# A minibinder against an anti-sigma factor antagonist

Our starting design was a 91-residue minibinder that laid its second and third helices against an anti-sigma factor antagonist from a Spirochaetota bacterium. Every structure and binding effect here was predicted by computation, not measured.

Target: MKITRKSIDGLVIIKVEGSLVTEHIKQFEKEIYTALEKKNNIIIDFSELSFICSAGLSLLIASHKKAEPKKLKIVITGCSEDIIKLFKLTELDQHLQIKNTIEEARLYISSQ

Starting binder: EEEEELRKLIQRFDRLFERAQEDDSEEAFEELNKLADEILQMLLKLKDDGDDDDDDDDDDEFNSDFFRVFRKRFRYFLWLYVEAMRKRQER

On binder helix 2, Asn33 and Asp37 hydrogen-bonded to target Ser54, while a row of leucines covered target Phe51, Leu86 and Leu89. Helix 3 set Leu78, Trp79 and Val82 around target Ile61, and paired Arg71 and Arg75 with target Glu91.

## The two contact helices

We began with L40M, R71V and L78Y, a variant predicted to bind far worse. It could not be placed reliably on the target. Binder Leu78 had nestled among target Ser54, Leu57, Ile61 and Leu92, where tyrosine may have been too bulky, though the other mutations also altered contact residues.

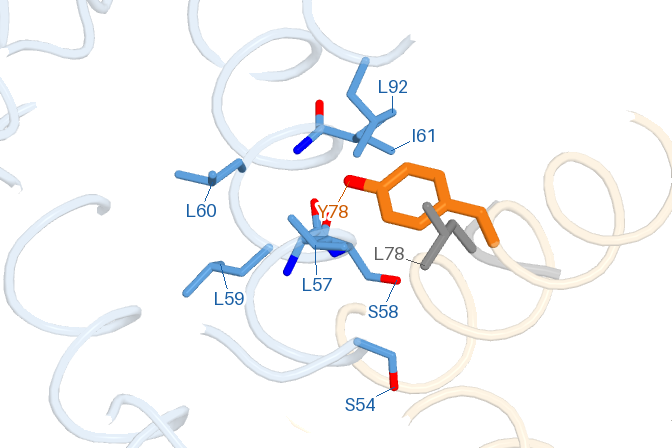
L78Y overlaid on the earlier pose near target Leu57, Ile61 and Leu92, with the old side chain gray, the new orange and the target blue. Dashes in these pictures mark polar contacts in a single prediction; some don't hold up in repeat predictions, and the text doesn't count them.

Next, A36Y, Q41Y and R71N sharply lowered predicted binding, again leaving no trustworthy pose. Asparagine could not reproduce the arginine's salt bridge to target Glu91, and the tyrosines may have crowded target Ser54 and Phe51.

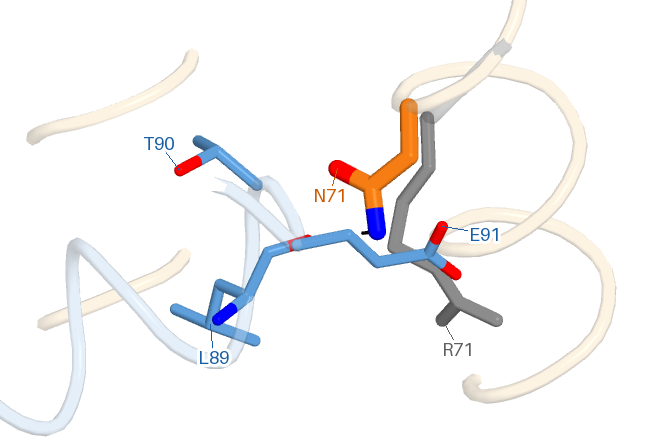
R71N beside target Leu89, Thr90 and Glu91.

Relative to the baseline, still our starting design, L78I with Q89E was expected to bind about the same. Isoleucine gave up leucine's broader packing and rested on target Ser58, while binder position 89 lost its hydrogen bond to target Glu29. Neither mutation was kept.

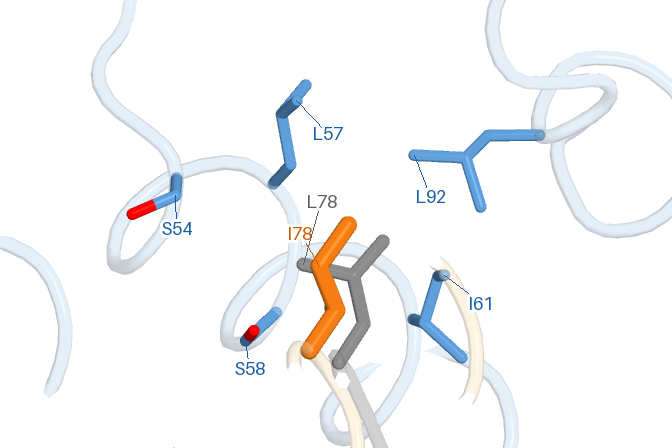
L78I among target Leu57, Ser58, Ile61 and Leu92.

The N33F, V82I and R86E candidate was predicted to bind better and became the baseline. Binder Phe33 spread over target Ser54, Ala55 and Ser58, Ile82 stayed against target Ile61 and Ala62, and Glu86 formed a new salt bridge with target Lys65. Both added burial and charge pairing could have helped.

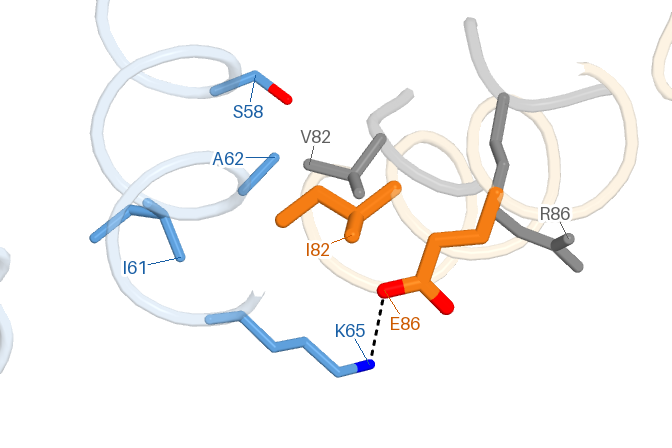
V82I and R86E facing target Ile61, Ala62 and Lys65.

F67I and Q89E then raised modelled binding, and both were carried forward. The contacts do not readily explain why. Binder position 67 let go of target Leu89, although binder Leu40 and Arg71 took up packing there, and binder Glu89 traded a hydrogen bond for a like-charge approach to target Glu29.

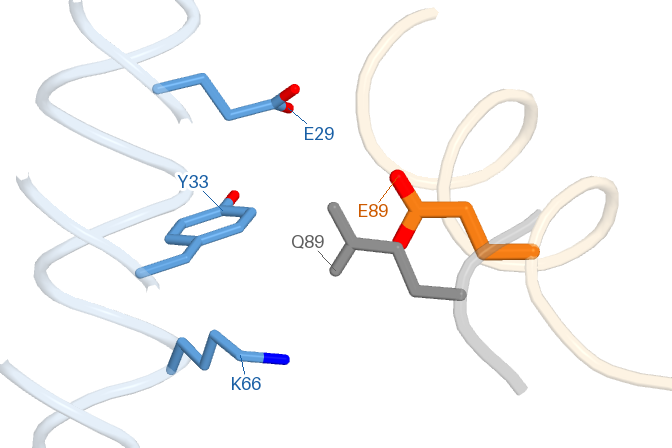
Q89E near target Glu29, Tyr33 and Lys66.

Against that baseline, L43E, G50A and I82T were expected to bind far worse. Binder Glu43 still lay on target Leu89, plausibly a costly place for a charge. Thr82 kept its packing and added a hydrogen bond to target Lys65, while binder position 50 stayed out of contact.

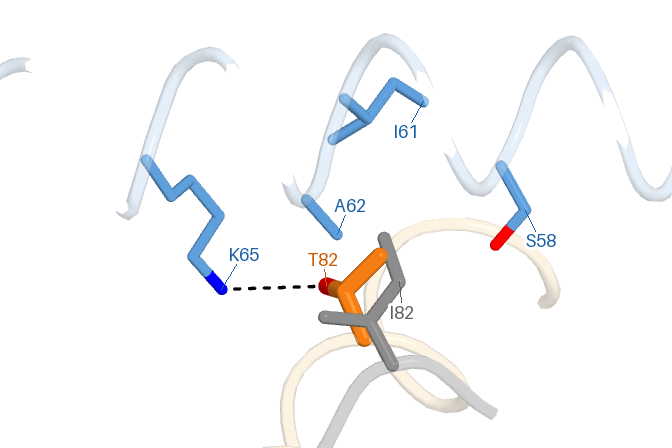
I82T beside target Ile61, Ala62 and Lys65.

## The patch around target Ser54, and the periphery

The F33N and G50W variant bound far worse in the prediction. Restored to asparagine, binder position 33 only grazed target Ser54 and Ala55. That suggests the ring mattered, although the loop tryptophan, which found no lasting partner, may share the blame.

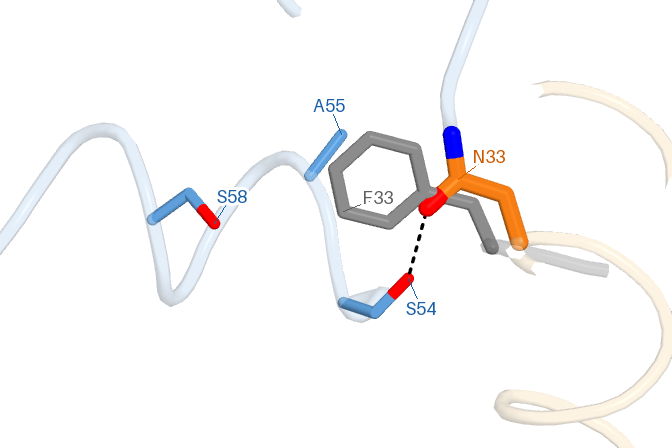
F33N over target Ser54, Ala55 and Ser58.

Together, E22A, D48E and D54L kept computed binding steady and were not retained. Binder position 48 lost its salt bridge to target Lys85, so that pairing seemed dispensable. The other positions stayed clear of the target.

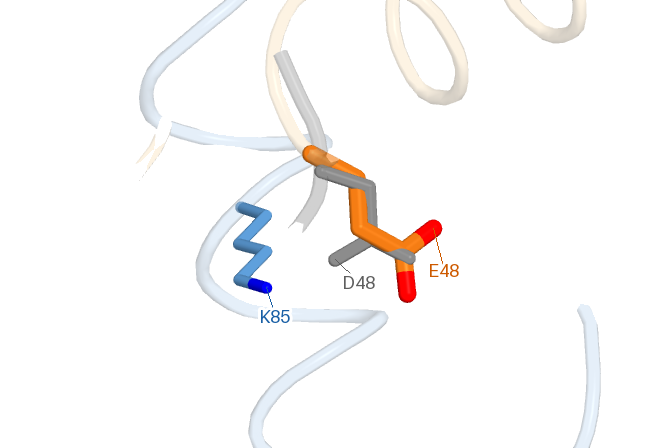
D48E near target Lys85.

Compared with the baseline, D54M, F74N and L78S were predicted to bind far worse, with no dependable pose. Binder Phe74 had covered target Ser54 and Thr90, and Leu78 had met target Ser58 and Leu92. Smaller polar side chains probably hollowed out this core.

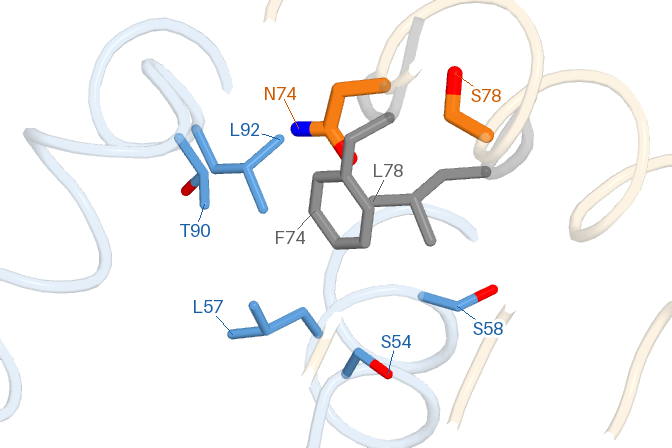
L78S and F74N overlaid on the earlier pose near target Ser54, Ser58, Thr90 and Leu92.

The D24P and L78I candidate was modelled as binding better, and became the baseline. Isoleucine kept target Ser58 but lost Leu92, while binder Trp79 picked up target His95. Proline made no contact but may have stiffened its loop. Since L78I had earlier appeared in a neutral pair, we cannot simply credit the isoleucine.

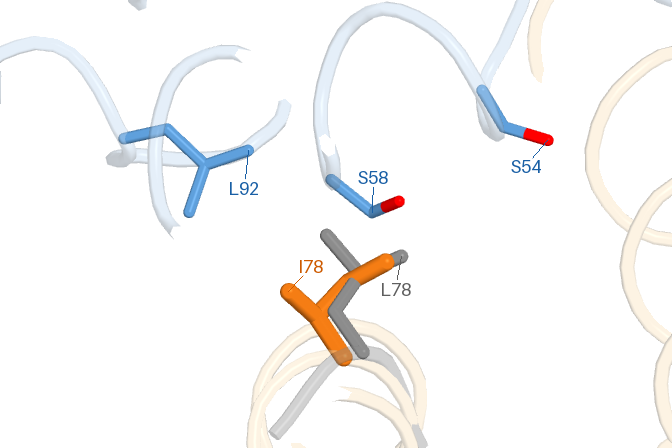
L78I beside target Ser54, Ser58 and Leu92.

L44F with R75L lowered predicted binding. Phenylalanine left the greasy target Leu86 and Leu89, lying against Asp82 and Lys85. At binder position 75, leucine lost the salt bridge to target Glu91 and merely brushed its surroundings. Either loss could account for the decline.

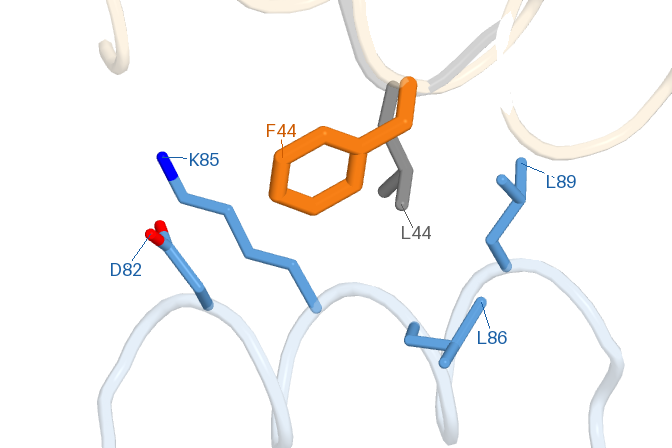
L44F among target Asp82, Lys85, Leu86 and Leu89.

Relative to the baseline, K34A, D60E and M85R were expected to bind about equally, and were left behind. None of these binder positions had held a steady contact. Arg85 now paired with target Glu29, a reminder that an extra salt bridge need not pay off.

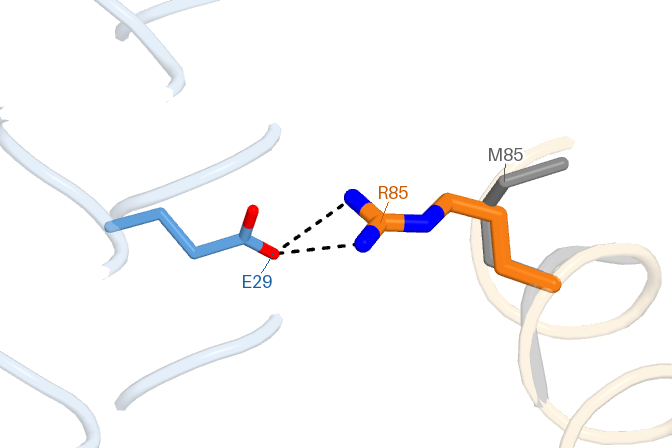
M85R near target Glu29.

The F74M and E89D variant was predicted to bind far worse. Methionine lost the ring's contact with target Thr90 and scarcely reached Ser54. Binder Glu89 had by now formed a salt bridge with target Lys66, which the shorter aspartate lacked.

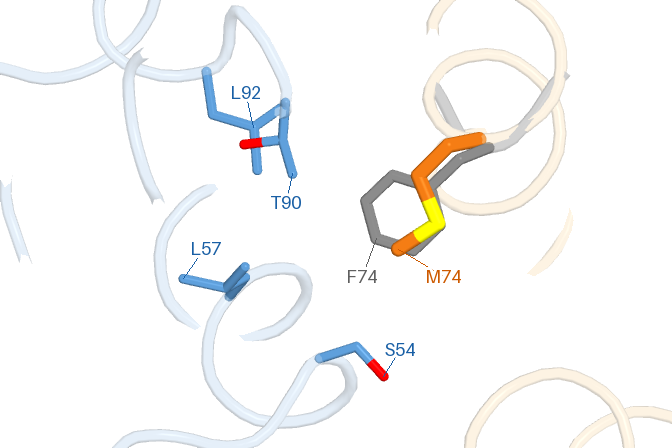
F74M among target Ser54, Leu57, Thr90 and Leu92.

F33S and D37H cut computed binding steeply. Serine only skimmed the patch that phenylalanine had covered. Histidine leaned on target Phe51, abandoning aspartate's hydrogen bonds to the backbone and side chain of target Ser54. A carboxylate suits such a site at the start of a helix, so both losses plausibly mattered.

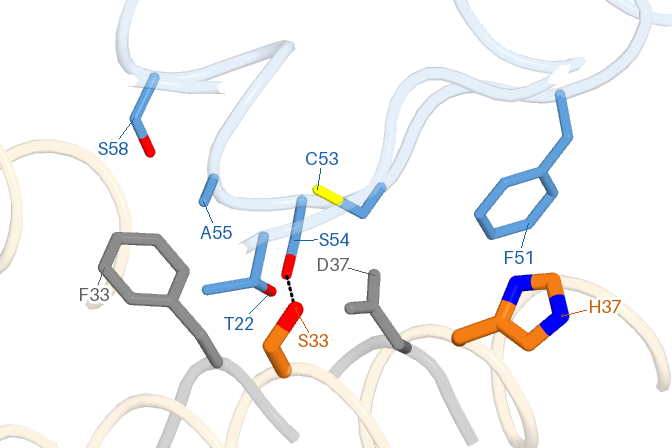
F33S and D37H near target Phe51, Cys53, Ser54 and Ala55.

## The face toward target Lys65, and the binder's loops

Against the baseline, R75L with I82T was expected to bind worse. Leucine again forfeited the salt bridge to target Glu91, while threonine exchanged packing on target Ile61 for a hydrogen bond to Lys65. Each mutation had now appeared in different losing combinations, though never alone.

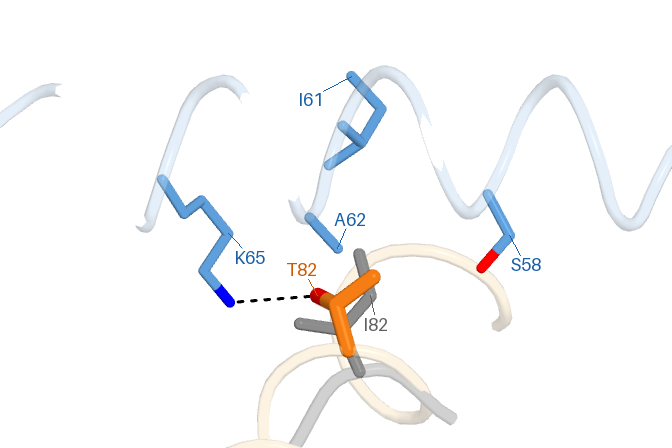
I82T facing target Ile61, Ala62 and Lys65.

The E1S and D23G candidate was predicted to bind better and became the baseline. Neither position engaged the target before or after. Binder Trp79 replaced Glu86 in packing against target Lys65, but that hardly explains the gain.

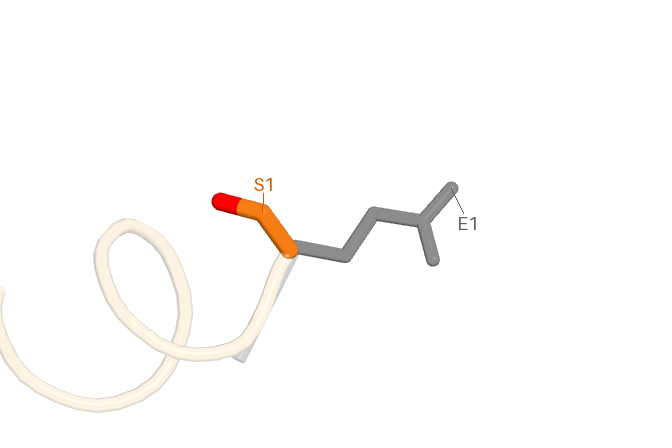
E1S, with no target residue close enough to draw.

D53G, D57E and Y81D left modelled binding about level and were not adopted. Aspartate hydrogen-bonded to target Ser58, where tyrosine had rested, and binder Met85 settled onto target Ser58 and Ala62, perhaps compensating. The loop positions remained uninvolved.

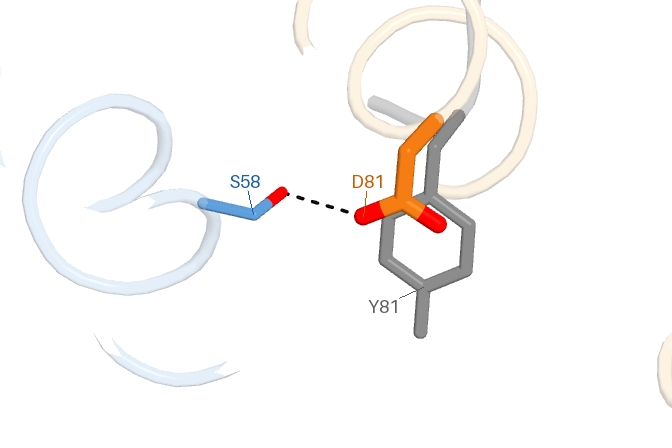
Y81D beside target Ser58.

Relative to the baseline, L43W with W79I was predicted to bind far worse. Isoleucine lost the old tryptophan's hold on target Ile61 and Lys65. The new binder Trp43 still touched target Leu89, though its bulk may have disturbed the fit.

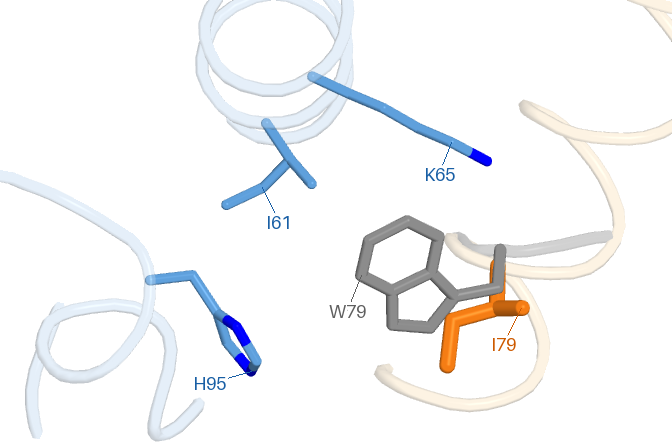
W79I near target Ile61, Lys65 and His95.

## The whole interface

The best design carried E1S, D23G, D24P, N33F, F67I, L78I, V82I, R86E and Q89E, and was predicted to bind far better than the start, with a confidently modelled interface.

Final binder: SEEEELRKLIQRFDRLFERAQEGPSEEAFEELFKLADEILQMLLKLKDDGDDDDDDDDDDEFNSDFIRVFRKRFRYFIWLYIEAMEKREER

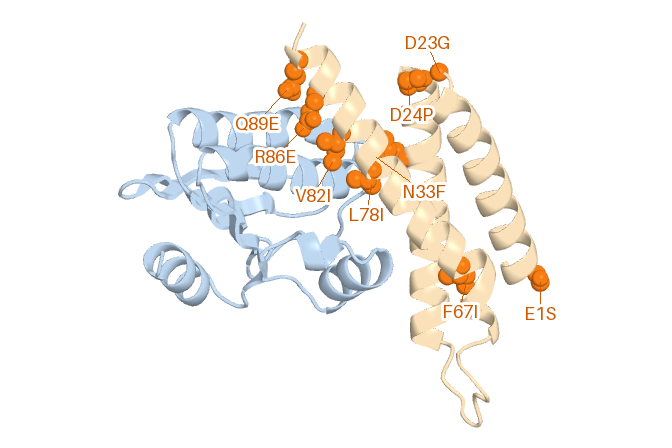
The final complex, with the target pale blue, the binder pale orange and the mutated side chains as orange spheres.

So what does this target want? Because mutations always came in groups, our answers are inferences. Around target Ser54, the predictions favored aromatic rings at binder positions 33 and 74, with a hydrogen-bonding aspartate at 37. Over target Leu86 and Leu89, they favored leucines at binder positions 40, 43 and 44. Along target Ser58 to Lys65, they favored binder leucine or isoleucine at 78, tryptophan at 79 and isoleucine at 82.

Complementary charges framed that core: binder Arg71 and Arg75 for target Glu91, and binder Glu86 and Glu89 for target Lys65 and Lys66. Binder positions 48, 81 and 85 looked more forgiving. The predictions argued against shrinking the rings at binder 33, 74 and 79, removing the arginines that meet target Glu91, or putting polar or oversized side chains into the aliphatic core.